# Fitting a minibinder to a YkgJ family protein

The target is a YkgJ family cysteine cluster protein from Methanomicrobiales, or possibly one domain of it.

Target sequence: MCEPVPGASCNARRWRFTPFECQQCGECCSVIGQVLFISRDCGDGRYILTNRYTGEKTLVEVAPDQAALFGDRTTTERYPEACPFLRFRREDEKAFCAVHLTRPDMCRDFGCWRLLILKPDGSRAGRVMGRSHFCPDDADLARIWEDQVRDIEEPGDESWIRTVTSLLTLAGYIVRQ

Starting binder: NEVIDDLEDLMDDLYEKIMKKSKKNPLRVYLLLFEFRYIVKKAKENLEDDDDDDDDDKRVVRTAMAVFDDLLELFKEVF

Folding the sequences together gives this model.
Amino acid sequence: MCEPVPGASCNARRWRFTPFECQQCGECCSVIGQVLFISRDCGDGRYILTNRYTGEKTLVEVAPDQAALFGDRTTTERYPEACPFLRFRREDEKAFCAVHLTRPDMCRDFGCWRLLILKPDGSRAGRVMGRSHFCPDDADLARIWEDQVRDIEEPGDESWIRTVTSLLTLAGYIVRQ
Amino acid sequence: NEVIDDLEDLMDDLYEKIMKKSKKNPLRVYLLLFEFRYIVKKAKENLEDDDDDDDDDKRVVRTAMAVFDDLLELFKEVF
């Protein structure tokens, strides 16, 4: 005996879920070890992860479905400054956080892009980090940025975002905030 | 409150200068700036619950300055 919840729940989810969409590239987690480190191995897949600056301690737990991947130590050897829980899946190099469900508040709040720029097929074409630091993955996007975007001057952030979004949308990209 | 706002402005200005000049480790710079903003965010949440904030302000400033010092070291590595 249930009726579909009116569009309020779906609209509320979309409204509330315009949050940061991690692309699982692993780039920021590969250097976050400069902030986060394991201060205690508590056993049974549990650890204390400590923020070197604030001293904040978080009890984290390796998720059962990540236990096998967590056992692969090649990520730690390849990225010595990485978070100790970062792992790359071998078949597609997709990055996973072995403690995602219990991760620190810092990681829950983190976002590495201000604008996410996607191709029509949904793959990442690039991003803007911070105020205006452009990170292209796509050669066509890099040309558009150099030719049309880099020198745009706008009086404020909202105007700049609107102008850039319009320009990239006309070029065929999907731009997310 | 005023001290924290001033620190945010300083860090934003420094971020822009570093990111425009740096070709190396842009994610390390971005991460340290995010950590600074995270510290400030948590401090502001605590201030809403406490009228006496002098010691909290000093602790936030010391912690934020530690991040700032590490940003300066990272910036020196670019030269």

The site combines hydrophobic target residues, including Val31, Met106 and Phe110, with acidic groups and loops bearing Tyr53 and His133. The 79-residue binder meets it mainly through the second of three helices. However believable, all structures and outcomes here are computed, not measured.

Each variant mutates the best binder so far, called the template, and is compared with it.

## Variant 1

What happens with asparagine in place of Ser22, valine in place of Leu27 and aspartate in place of Glu35?

Prediction: Binding weakens sharply.

No reliable pose emerges. Shorter side chains may miss the target's Glu27 and Met129, which Leu27 touches, and its Asn51, which Glu35 hydrogen-bonds.

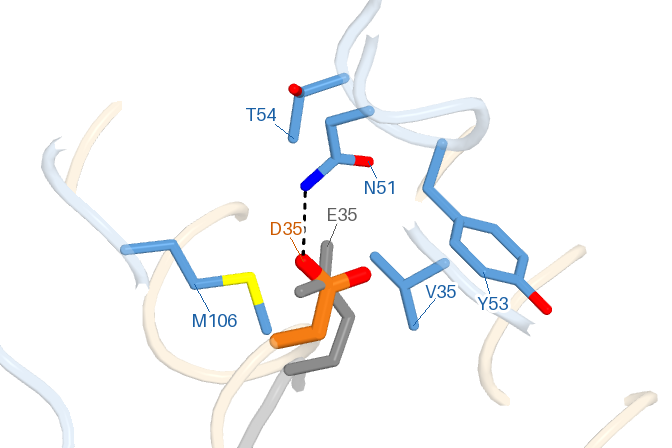
Aspartate (orange) in place of Glu35 (gray), with target Val35, Asn51 and Tyr53 (blue). In every panel, a dashed line is a polar contact in that particular model; the discussion ignores those that don't recur across predictions.

## Variant 2

How about phenylalanine in place of both Tyr15 and Leu27, and methionine in place of Phe34?

Prediction: The combination is deleterious.

Its placement is uncertain. The template's Phe34 rests against target Met106, Asp109 and Phe110, a surface that flexible methionine may cover less well.

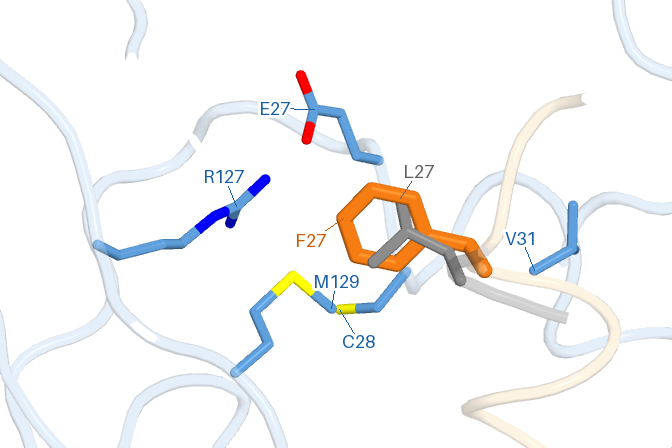
Phenylalanine in place of Leu27, with target Glu27, Val31 and Met129.

## Variant 3

What follows from threonine in place of Phe34 and histidine in place of Tyr38?

Prediction: This pair weakens binding.

The model cannot settle on a pose. Both original rings touch target Met106, and Tyr38 hydrogen-bonds target Glu56, so smaller replacements plausibly leave gaps.

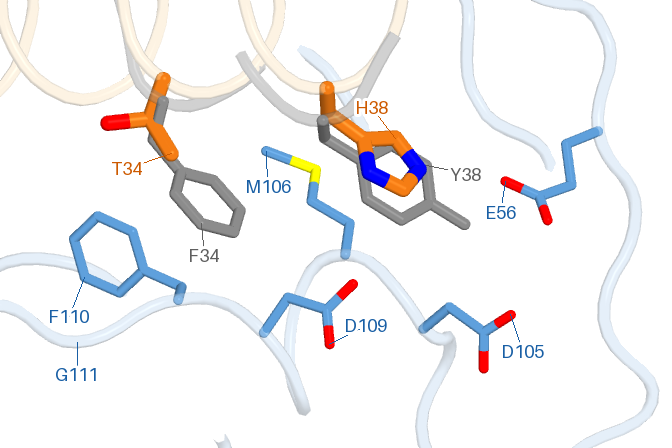
Threonine and histidine in place of Phe34 and Tyr38, with target Glu56, Met106 and Phe110.

## Variant 4

And tyrosine in place of Phe34, arginine in place of Tyr38 and glutamate in place of Ala66?

Prediction: These mutations are strongly deleterious.

No trustworthy pose shows why. All three add polarity, which may be costly beside target Met106, Phe110 and Tyr53.

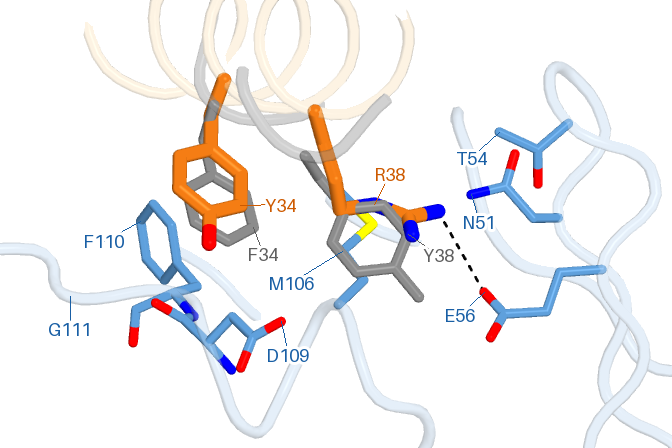
Tyrosine and arginine in place of Phe34 and Tyr38, with target Glu56, Met106 and Phe110.

## Variant 5

What about arginine in place of Lys20, lysine in place of Arg28 and glutamate in place of Thr63?

Prediction: Binding strengthens greatly, and this becomes the template.

Lys28 preserves the salt bridge to target Glu81 and packing on Val31, but drops a backbone hydrogen bond to Gln34. Arg20 grazes target Ser132, while Glu63 keeps target Thr54 and loses Tyr53. These contacts do not explain the gain.

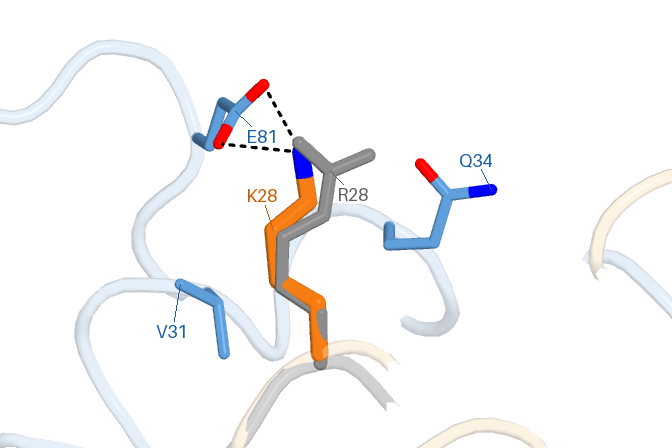
Lysine in place of Arg28, with target Val31, Gln34 and Glu81.

## Variant 6

What comes of histidine in place of Ser22, glutamate in place of Leu31 and leucine in place of Phe34?

Prediction: Much weaker binding results.

The pose is unresolved. Leu31 nestles against target Val31, Ile32 and Val35, where burying a carboxylate would probably be expensive.

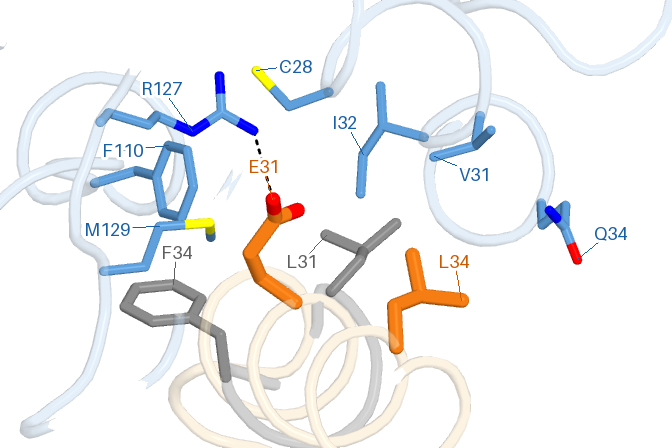
Glutamate and leucine in place of Leu31 and Phe34, with target Val31, Ile32 and Phe110.

## Variant 7

How does the binder fare with alanine in place of Pro26 and glutamate in place of Asp56?

Prediction: The pair is beneficial and is carried forward.

Neither new residue steadily touches the target, and Pro26's contact with target His133 disappears. Elsewhere, binder Asp12 gains bonds to target Arg131 and His133, and binder Tyr15 reaches target Met129. Alanine favors helices, so the benefit may be indirect.

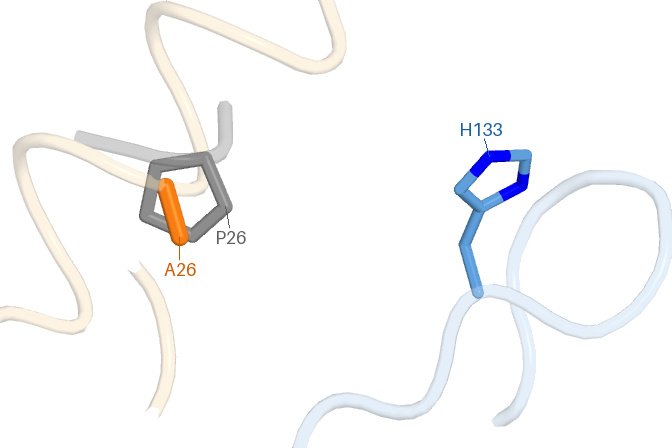
Alanine in place of Pro26, with target His133.

## Variant 8

What is the effect of tyrosine in place of Met19 and leucine in place of Phe34?

Prediction: It weakens binding substantially.

Tyr19 retains packing on target Cys135 and Pro136, adding a hydrogen bond to the latter's backbone. Leu34, however, keeps only target Phe110, losing Met106 and Asp109. That shrunken footprint is a plausible cause.

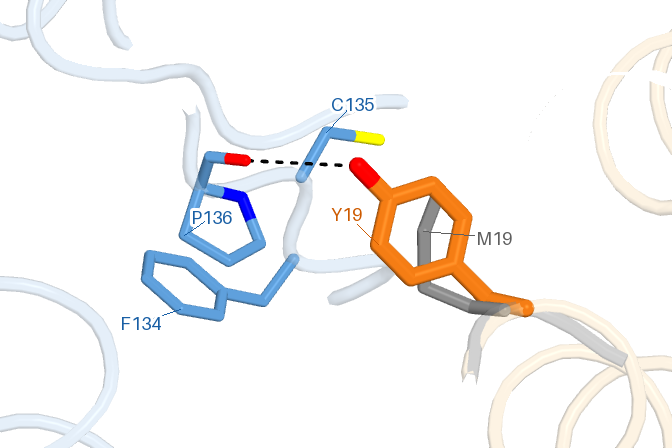
Tyrosine in place of Met19, with target Cys135 and Pro136.

## Variant 9

What happens with methionine in place of Tyr30 and tryptophan in place of Asp70?

Prediction: Both together are highly deleterious.

No dependable pose is found. Tyr30 lies against target Phe110 and Met129 and hydrogen-bonds the Gly130 backbone, while Asp70 hydrogen-bonds target Tyr53. The replacements probably cannot reproduce those bonds.

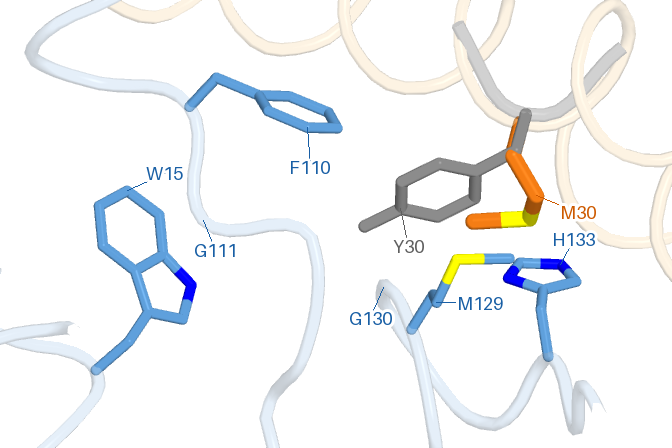
Methionine in place of Tyr30, with target Phe110, Met129 and Gly130.

## Variant 10

How about phenylalanine in place of Tyr15 and leucine in place of Phe34?

Prediction: Binding falls off steeply.

Lacking a hydroxyl, Phe15 keeps target His133 but loses Met129 and the hydrogen bond to Phe134's backbone. Leu34 again touches only target Phe110. Either loss could contribute.

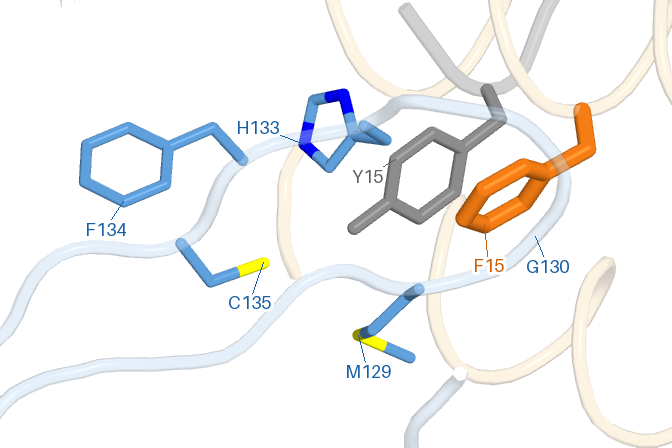
Phenylalanine in place of Tyr15, with target Met129, His133 and Phe134.

## Variant 11

What about leucine in place of Phe34 and methionine in place of Glu35?

Prediction: The variant binds far more weakly.

Met35 still touches target Tyr53 and Met106, but loses Val35 and the hydrogen bond to Asn51. Leu34 shows the same reduced reach as before, so the two costs cannot be separated.

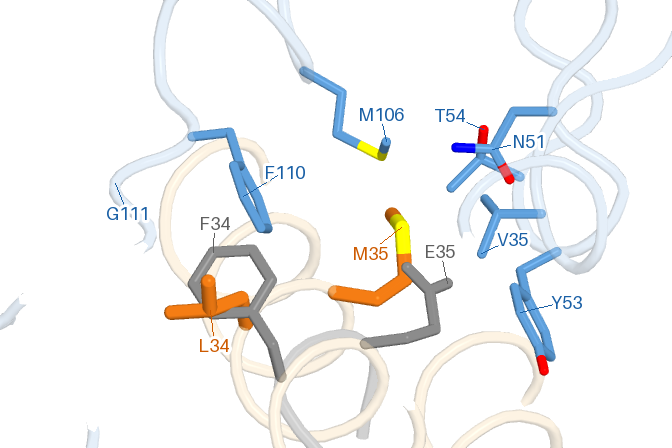
Leucine and methionine in place of Phe34 and Glu35, with target Asn51, Met106 and Phe110.

## Variant 12

What follows from lysine in place of Tyr15, arginine in place of Tyr38 and glutamine in place of Glu63?

Prediction: The trio is markedly deleterious.

Arg38 forms a salt bridge with target Glu56 but leaves Asp105. Lys15 hydrogen-bonds target His133 but loses Met129 and Phe134, and Gln63 adds a bond to target Thr54's backbone. New polar bonds apparently fail to compensate for two lost rings.

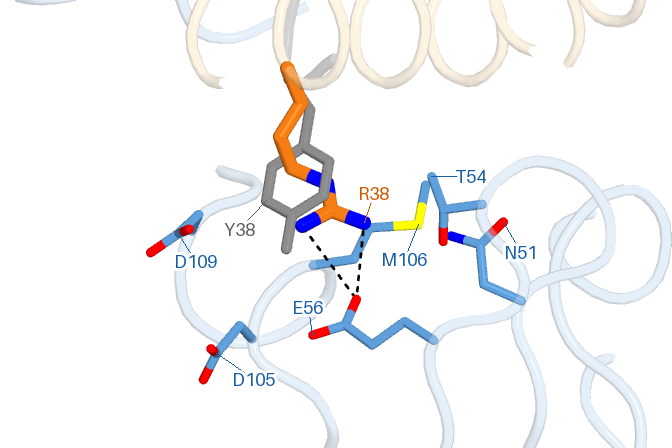
Arginine in place of Tyr38, with target Glu56, Asp105 and Met106.

## Variant 13

And proline in place of Glu2, valine in place of Leu14 and alanine in place of Glu45?

Prediction: Binding strengthens, making this the template.

None of these positions steadily contacts the target, yet the pose shifts. Binder Tyr15 trades its hydrogen bond to target Phe134 for one to His133. Binder Glu16 gains bonds to the target backbone at Arg131 and Ser132, while binder Asp12 loses its bonds. The shift may account for the gain.

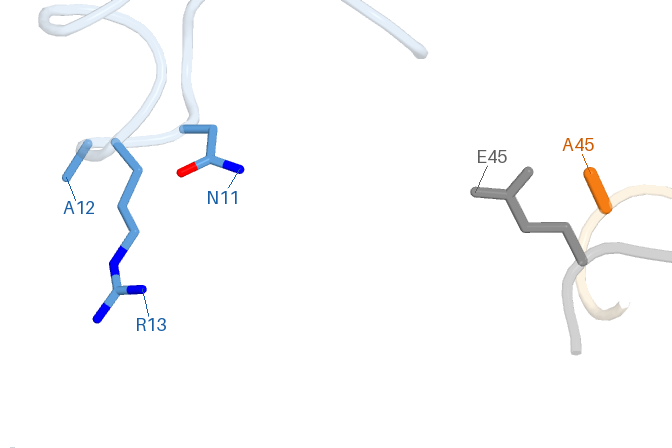
Alanine in place of Glu45, with target Asn11, Ala12 and Arg13.

## Variant 14

What comes of arginine in place of Asp6, glutamine in place of Lys23 and serine in place of Ala66?

Prediction: The mutations weaken binding.

Arg6 has no lasting target contact, and Gln23 preserves a hydrogen bond to target Ser132's backbone. More polar Ser66 only brushes target Tyr53, where alanine packed. The bonds just gained by binder Tyr15 and Glu16 also vanish, which may matter.

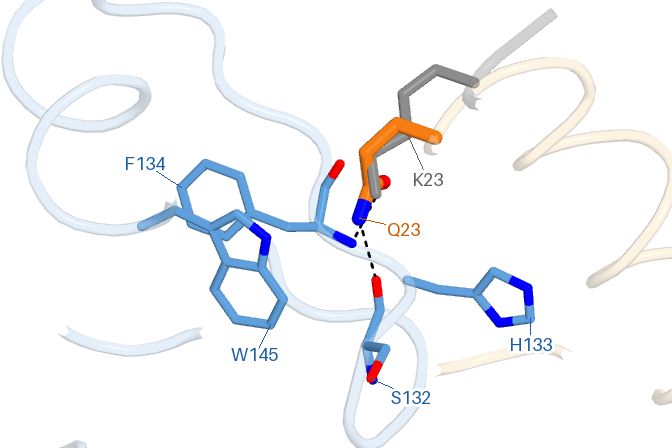
Glutamine in place of Lys23, with target Ser132 and His133.

## Variant 15

What happens with lysine in place of Tyr15, glutamine in place of Lys23 and methionine in place of Asp52?

Prediction: The effect is severely deleterious.

No convincing pose is available. Tyr15 packs against target His133 and hydrogen-bonds both it and Met129's backbone, a dual role that flexible lysine may struggle to fill.

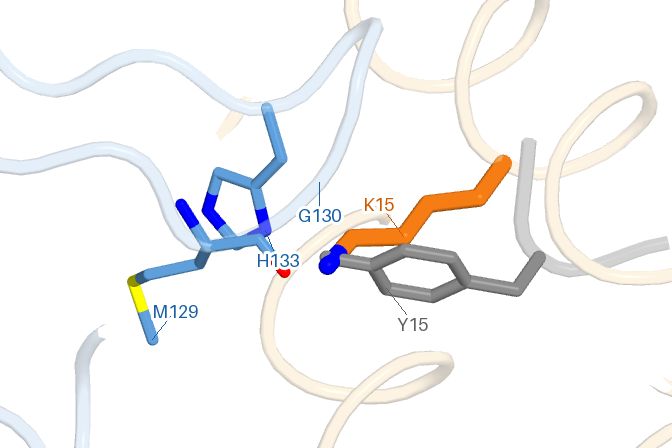
Lysine in place of Tyr15, overlaid on the template's pose, with target Met129, Gly130 and His133.

## What this target wants

The best design is variant 13, which also carries the mutations of variants 5 and 7. It has a confidently modelled interface and is predicted to bind much more strongly than the starting binder.

Final binder: NPVIDDLEDLMDDVYEKIMRKSKKNALKVYLLLFEFRYIVKKAKANLEDDDDDDDEDKRVVREAMAVFDDLLELFKEVF

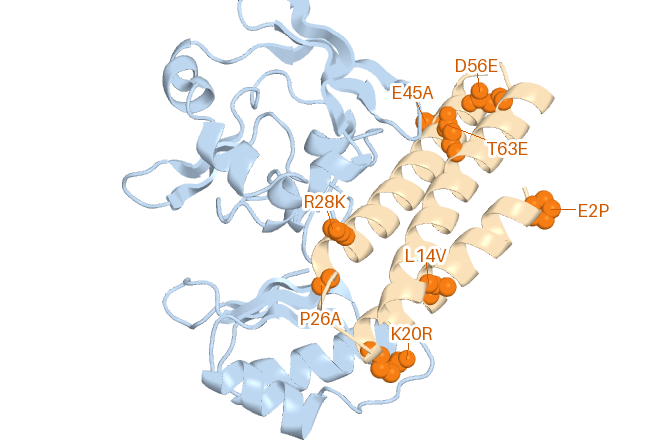
The final complex, with the target pale blue, the binder pale orange and mutated side chains as orange spheres.

The predictions favor keeping the second helix's hydrophobic face: Tyr30 and Phe34 against target Phe110, Tyr38 against target Met106, and Leu31 against target Val31, Ile32 and Val35. Around it, they favor polar groups with enough reach: Glu35 for target Asn51, Tyr38's hydroxyl for target Glu56, and lysines 28, 41 and 42 for target Glu81, Asp109 and Glu56.

On the flanks, binder Tyr15 and Glu16 hydrogen-bond the target's Met129–His133 stretch, while binder Ala66, Val67 and Asp70 meet target Tyr53.

The predictions discourage replacing the binder's interface rings, especially Phe34, resizing Leu27, altering Glu35 or charging position 31. Gains come instead from conservative or peripheral mutations. Since every variant combines several changes, these preferences remain inferences.